The site on this translation initiation factor IF-1, from an unclassified Acidobacteriota bacterium, poses a problem of mixed chemistry. Its strands and loops set hydrophobic side chains among arginines and acidic residues, so a nanobody must cover nonpolar surface while accommodating charges of both signs. All structures and outcomes here are model predictions, and none has been measured.

Target sequence: MFEKDPREEDRRGISVEGIVREALPYAQYRVEIDGGRQVIAHAPGGPGRNFIRVLIGDRVRLELAPRDLTRGRIVEKL

Starting nanobody: QVQLQESGGGLVQPGGSLRLSCAASGDTSNLNNNGWYRQAPGHQRELVAVKISGVSPHYTESVKGRFTISRDNARKMVYLQMNSLKPEDTAVYYCNAGKFVRRGGLPDIEDYWGQGTQVTVSS

Predicted complex (target, then binder):
């Protein structure tokens, strides 16, 4: 059952900061948040969107999905 | 495996208070408790309070100023202090945690939920 990602009307993303630890397929990254918590985050890309290029070790800001806090999106490189 | 168990629910009058607790047992290595959700009959489960990075907790708007999430990492406990309770707070309250694992070398985060504790606010 696929069920996550905030819908636009339900977007109440939870903002956190973390360090990119691992690059994964399909523009996903493992990001470590304070206290050793791990999140799988997606970076936006593709036509008509601003790319956020991230490298392992970068500090980033994420918005976590309220319905699934193990998932988020990278919104800013810090 | 991990099991989460909520406690502290009950029946209270409007304006009353309850304190919910969430305990984790089993293989809690790499387990991070996220916080609290609730589900009222006929509604989707909604986020109530989250404390992830130890900086600023996040609360859904309807509970701000009334609910306080706190954490005791030594005891692996997460709490929700609920004050000034209203009938619309009536719901089953769940705690949620994620556990970092690797499957075939790929990272994954296993999602765990407790069985829930009922909070009923009624005269």
């Amino acid at each position: 059952m696929f069920e996550k990602d905030p819908r636009e009307e339900d977007r109440r993303g939870i903002s956190v900061e973390g360090i990119v630890r691992e690059a994964l397929p399909y523009a996903q990254y493992r990001v470590e948040i304070d206290g050793g918590r791990q999140v799988i985050a997606h970076a936006p890309g593709g036509p008509g969107r601003n790319f956020i290029r991230v490298l392992i070790g970068d500090r980033v800001r994420l918005e976590l999905a309220p319905r699934d806090l193990t998932r988020g999106r990278i919104v800013e490189k810090l | 495996q991990v099991q989460l168990q909520e406690s502290g629910g009950g029946l209270v009058q409007p304006g009353g208070s309850l304190r919910l607790s969430c305990a984790a047992s089993g293989d809690t290595s790499n387990l991070n408790n996220n916080g609290w959700y609730r589900q009222a009959p006929g509604h989707q489960r909604e986020l109530v309070a989250v404390k992830i990075s130890g900086v600023s907790p996040h609360y859904t708007e309807s509970v701000k100023g009334r609910f306080t999430i706190s954490r005791d990492n030594a005891r692996k406990m997460v709490y929700l202090q609920m004050n000034s309770l209203k009938p619309e707070d009536t719901a089953v309250y769940y705690c949620n945690a994620g556990k970092f694992v690797r499957r075939g070398g790929l990272p994954d985060i296993e999602d765990y939920w407790g069985q829930g504790t009922q909070v009923t606010v009624s005269s």

Numbering is sequential along each chain and follows no antibody scheme. Mutations are always in the binder.

## Step 1: F100K, D108F, I109L

In CDR3, Phe100 packs against target Arg30 and Gln38, Asp108 grazes target Arg71, and Ile109 lies on target Gln38, Val39, Ile40 and Thr70. The calculation strongly disfavors this set and finds no reliable pose. Lysine near Arg30 may be repelled, though the mutations cannot be separated.

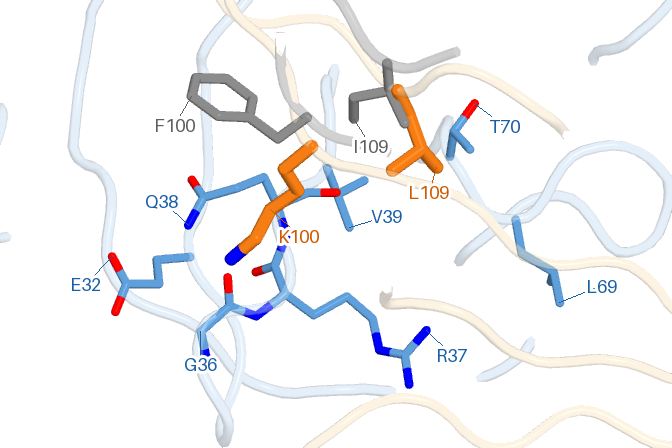
I109L and F100K overlaid on the earlier pose near target Gln38, Val39 and Thr70, with old side chains gray, new ones orange and target residues blue. Here and below, any dashes link polar atoms that lie close in one sampled model; the text goes by what most predictions agree on, which may be fewer bonds.

## Step 2: N32Q, K51D, P107W

Asn32 (CDR1) rests on target Arg37, which Lys51 (CDR2) just reaches, while Pro107 (CDR3) contacts target Glu22, Leu24, Arg30 and Ile40. The combination is expected to hurt. Its placement is uncertain, and one possible cause is tryptophan's bulk in the space proline fills.

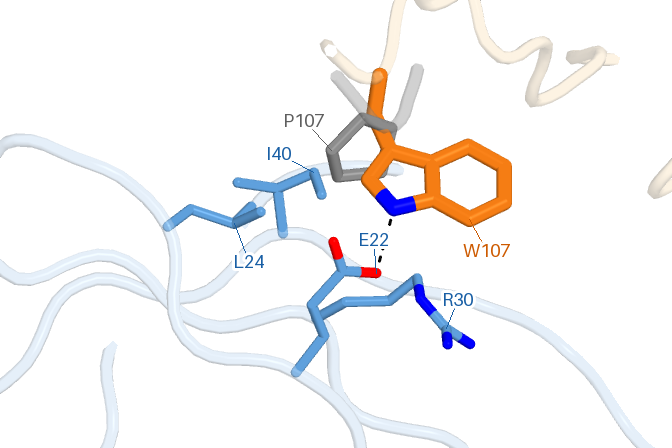
P107W with target Glu22, Leu24, Arg30 and Ile40.

## Step 3: N32S

Asn32, against target Arg37, changes alone. The mutation is predicted to be harmless but brings no gain, so it is not kept. Serine makes the same contact, suggesting that the amide is dispensable.

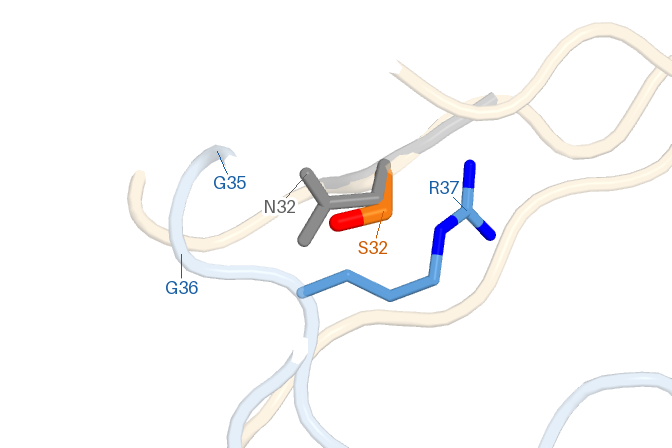
N32S beside target Gly35, Gly36 and Arg37.

## Step 4: N32E, F100Y, I109Y

Asn32 touches target Arg37, and Phe100 and Ile109 together cover the target strand around Gln38. The modelled interface deteriorates sharply, leaving no dependable pose. All the replacements are larger, so crowding is plausible.

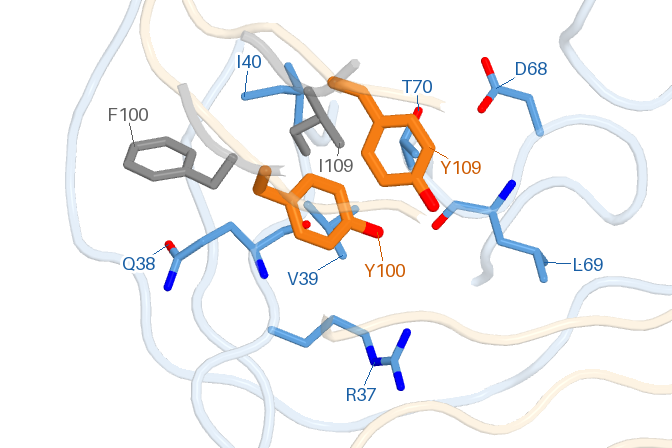
I109Y and F100Y overlaid on the earlier pose near target Gln38, Val39, Ile40 and Thr70.

## Step 5: N32R, S53G, R102L

Asn32 sits on target Arg37, and Ser53 (CDR2) brushes target Asp34. Arg102 (CDR3) forms a salt bridge with target Glu22, close to the like charge of Arg30. The variant is far inferior by the score and cannot be placed with confidence. Losing the bridge and adding positive charge beside Arg37 could both contribute.

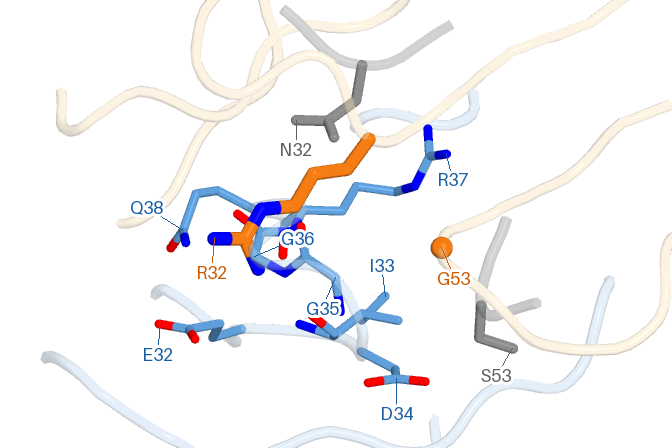
N32R and S53G overlaid on the earlier pose near target Asp34 and Arg37.

## Step 6: K51R

Lys51 makes only glancing contact with target Arg37. The calculation favors arginine, and this variant becomes the running best. Position 51 now has a backbone hydrogen bond to Arg37, while binder Val50 loses contact with target Ile14. Since the charge is unchanged, the benefit may come from a small repositioning of CDR2.

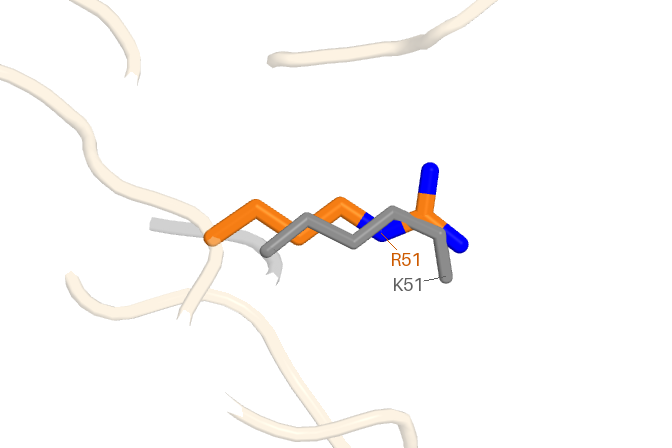
K51R, with no target residue close enough to draw.

## Step 7: N32D, N34V, R51K

Asn32 packs against target Arg37. Asn34 (CDR1) hydrogen-bonds to Arg37 and touches target Leu69, and Arg51 has its backbone bond to Arg37. The set is predicted to be very harmful, and no convincing pose emerges. Besides reversing step 6, it removes the Asn34 amide, whose hydrogen bond valine cannot reproduce.

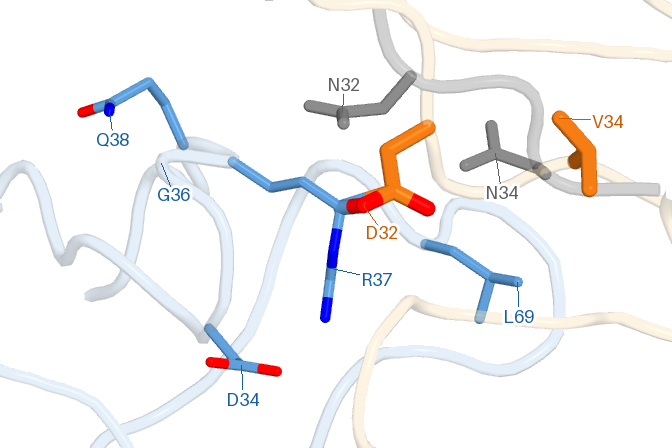
N32D and N34V near target Arg37 and Leu69.

## Step 8: S53F, G54V, R102S

In CDR2, Ser53 has no persistent contact and Gly54 skims target Asp34, while Arg102 pairs with target Glu22. These mutations are expected to hurt badly. With no trustworthy pose to inspect, the suspects are the lost salt bridge and extra bulk near the Asp34 loop.

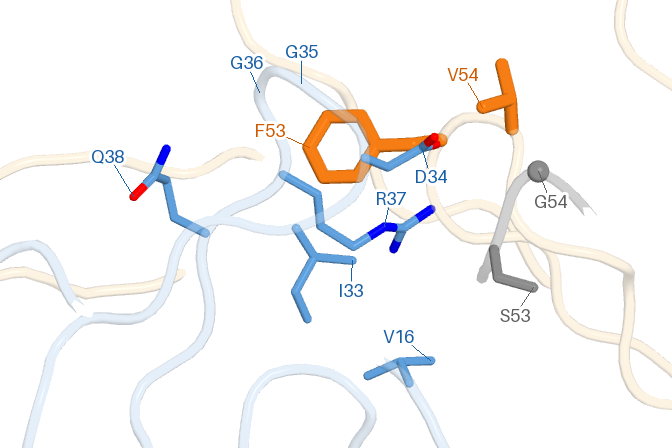
S53F and G54V overlaid on the earlier pose near target Ile33, Asp34 and Arg37.

## Step 9: R102Y

Arg102, the salt-bridge partner of target Glu22, changes alone. The modelled interface deteriorates greatly. Tyrosine hydrogen-bonds to Glu22, but the pose shifts, parting binder Pro107 from Glu22 and binder Ile109 from target Gln38. A neutral hydrogen bond apparently cannot replace the charge pair, even though it removes the like charge near Arg30.

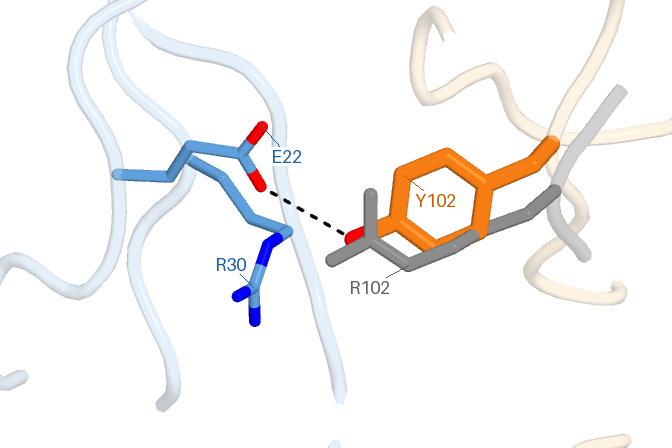
R102Y with target Glu22 and Arg30.

## Step 10: G54A, V55T, L106I

Gly54 lightly touches target Asp34, while Val55 (CDR2) and Leu106 (CDR3) have no lasting contact. The variant is superior by the score, and all three mutations join the running best. Their own contacts are unchanged, but binder Ile52 gains a backbone hydrogen bond to target Arg37. CDR2 may be better shaped, though no single mutation can take the credit.

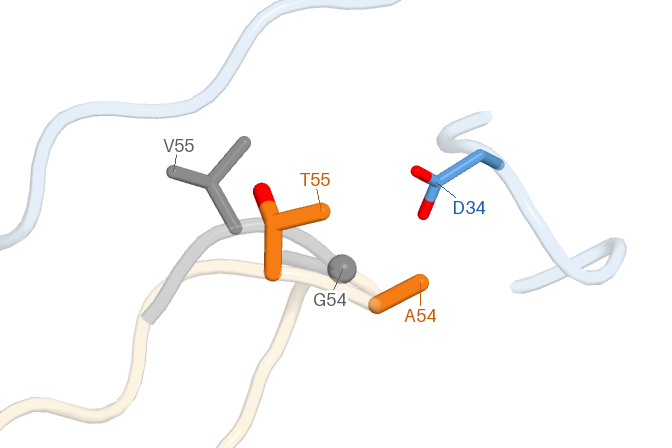
G54A and V55T near target Asp34.

## Step 11: I52L

Ile52 (CDR2) packs against target Val16, Ile33, Arg37, Leu64 and Leu69, and bonds to Arg37 through its backbone. The calculation is indifferent to the swap, so isoleucine stays. Leucine keeps the bond and loses Ile33 and Leu64, while binder Tyr37 gains target Leu69 and binder Ile109 gains target Ile40. These changes may cancel.

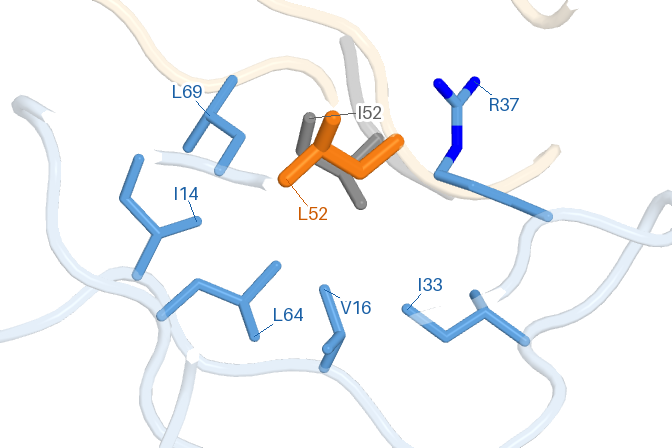
I52L among target Val16, Ile33, Arg37, Leu64 and Leu69.

## Step 12: R51L, A54F, F100A

Arg51 has a backbone bond to target Arg37, Ala54 grazes target Asp34, and Phe100 covers target Arg30 and Gln38. The set is heavily disfavored by the calculation, with no settled pose. Alanine cannot supply the ring's packing surface, and the CDR2 mutations may add to the damage.

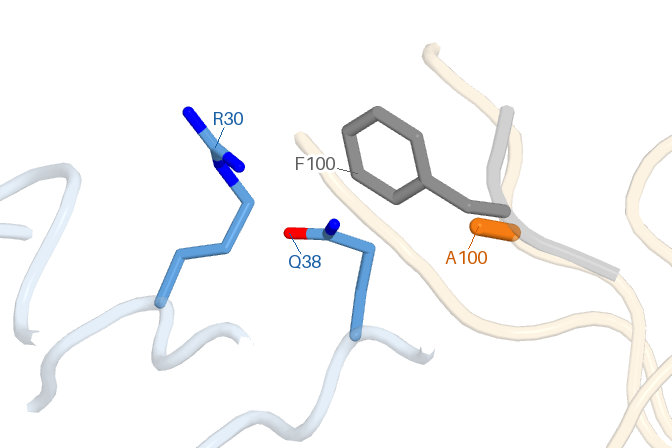
F100A with target Arg30 and Gln38.

## Step 13: N33R, S53G, P107Y

Asn33 (CDR1) makes a backbone hydrogen bond to target Arg37, Ser53 brushes target Asp34, and Pro107 now rests on target Leu24. The combination is predicted to be harmful. The binder adopts a different pose, with its Arg33 forming a salt bridge to target Glu63 near Arg73, and its Tyr107 on target Ala65, Asp68 and Arg71. These contacts seem a poor trade for the earlier ones.

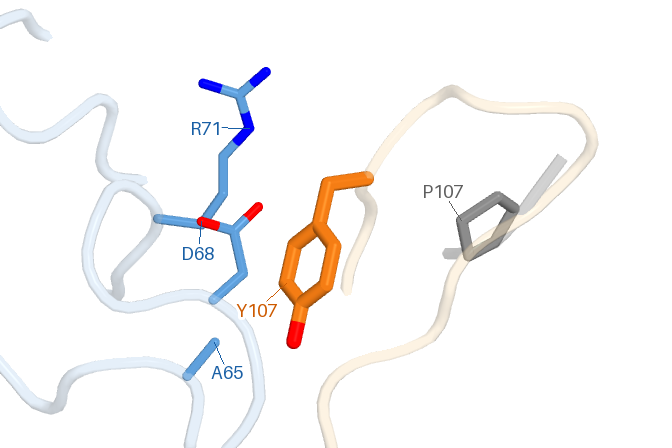
P107Y with target Ala65, Asp68 and Arg71, the old binder overlaid on the new pose.

## Step 14: D108G

Asp108 has no stable target contact in the running best. Replacing it is expected to hurt. Glycine makes no steady contact either, so the contacts do not explain the result, although a floppier CDR3 might.

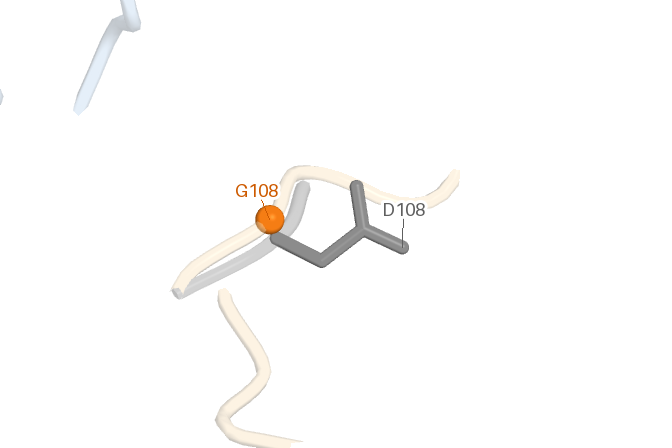
D108G, with no target residue close enough to draw.

## Step 15: N33L, I52L, D108G

Asn33 and Ile52 both bond to target Arg37 through the backbone, Ile52 also covers the patch around target Val16 and Leu69, and Asp108 has no steady partner. The variant is level by the score and is set aside. Leu33 only grazes Arg37, while Leu52 keeps its bond and packs on target Ile14, Arg37 and Leu69. Binder Asp111 gains target Thr70, and binder Ile109 loses target Val39. Since D108G alone is disfavored, the leucines may be compensating.

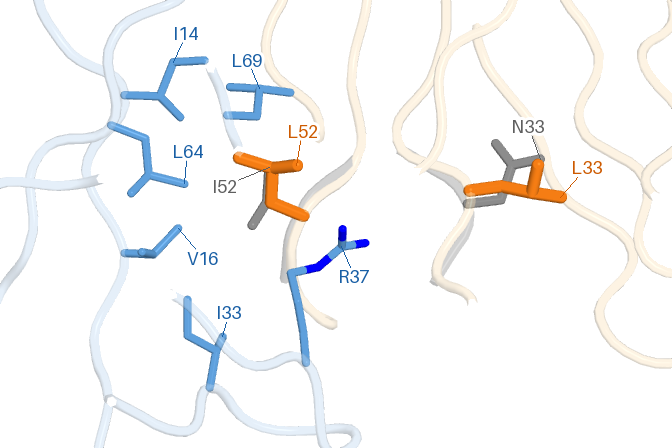
I52L and N33L near target Ile14, Arg37 and Leu69.

## Step 16: V50L, R102N, D111S

Val50 (CDR2) touches target Leu69, Arg102 pairs with target Glu22, and Asp111 (CDR3) lies near the like charge of target Asp68. The mutations are predicted to be severely harmful, and the pose is unresolved. Losing the salt bridge could suffice, given step 9, so the other two cannot be judged.

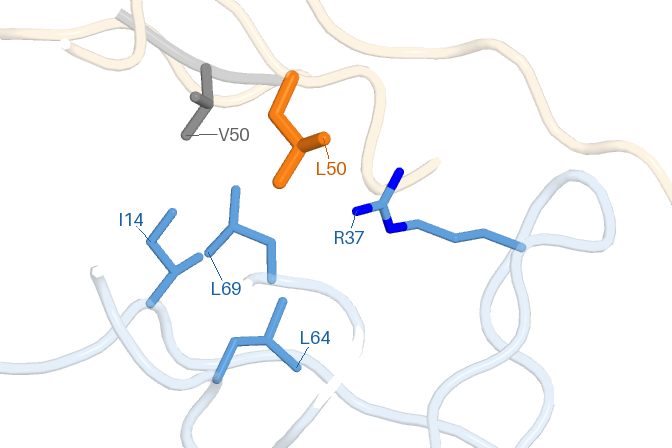
V50L near target Ile14, Arg37, Leu64 and Leu69.

## Step 17: P107Y

Pro107, against target Leu24, changes alone. The variant is much inferior by the score and has no credible pose. As with tryptophan, the large ring may not fit, or CDR3 may need proline's backbone constraint.

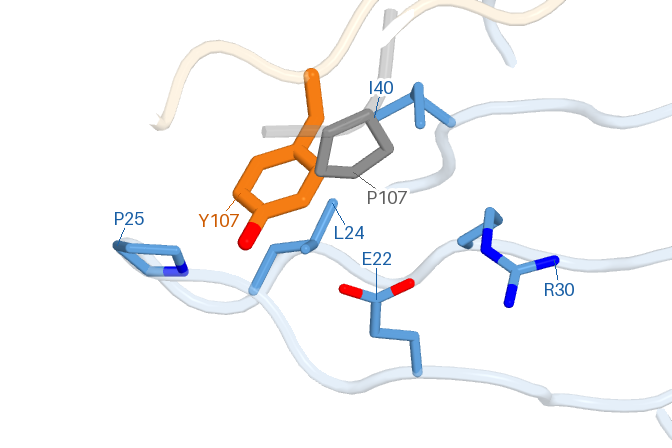
P107Y overlaid on the earlier pose near target Glu22, Leu24, Arg30 and Ile40.

## Step 18: N33L, I52L, E110D

Asn33 and Ile52 have backbone bonds to target Arg37, with Ile52 also on the hydrophobic patch, and Glu110 (CDR3) has no regular contact. The modelled interface improves, and all three mutations are kept. Both backbone bonds persist, Leu52 packs on target Val16, Arg37 and Leu69, and Asp110 stays clear of the target. The contacts offer no clear explanation. I52L alone is neutral, which points to the other mutations or to the combination.

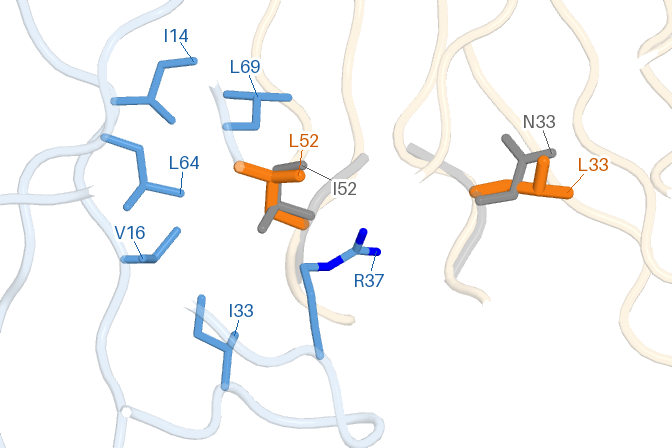
I52L and N33L near target Val16, Arg37 and Leu69.

## What the target wants

The best design overall comes from step 18 and carries N33L, K51R, I52L, G54A, V55T, L106I and E110D. It is far superior to the start by the score, with a confidently predicted interface.

Final nanobody: QVQLQESGGGLVQPGGSLRLSCAASGDTSNLNLNGWYRQAPGHQRELVAVRLSATSPHYTESVKGRFTISRDNARKMVYLQMNSLKPEDTAVYYCNAGKFVRRGGIPDIDDYWGQGTQVTVSS

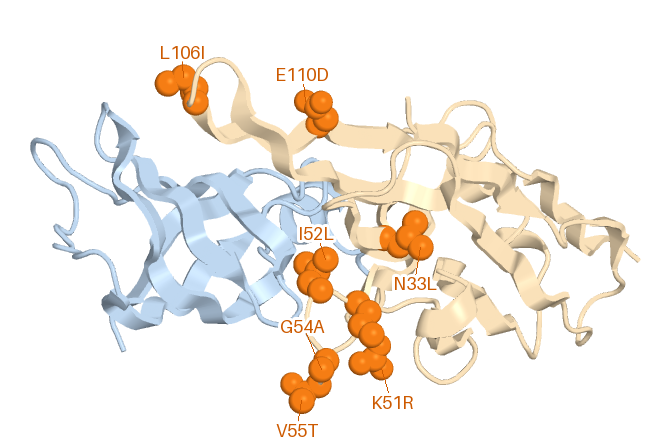
The final complex, with the target pale blue, the binder pale orange and side chains that differ from the start as orange spheres.

The predictions favor a binder built around target Arg37, with hydrogen bonds from binder Asn34 and the backbones of residues 33, 51 and 52. Arginine is preferred to lysine at 51, and asparagine or serine suits 32. Leucine or isoleucine at 52 covers target Val16 and Leu69, and Ala54 ends with a backbone bond to target Asp34. Framework Tyr37, Gln44 and Leu47, never varied, hold the target's Pro66 and Arg67.

In CDR3, the predictions favor keeping Arg102 opposite target Glu22, compact Pro107 on target Leu24, and Asp108, which forms a salt bridge with target Arg71 in the final model. Phe100 and Ile109 provide nonpolar packing along the target's Gln38 strand, though they are only ever changed in groups. The clearest things to avoid are an uncharged residue at 102, a large aromatic at 107 and glycine at 108.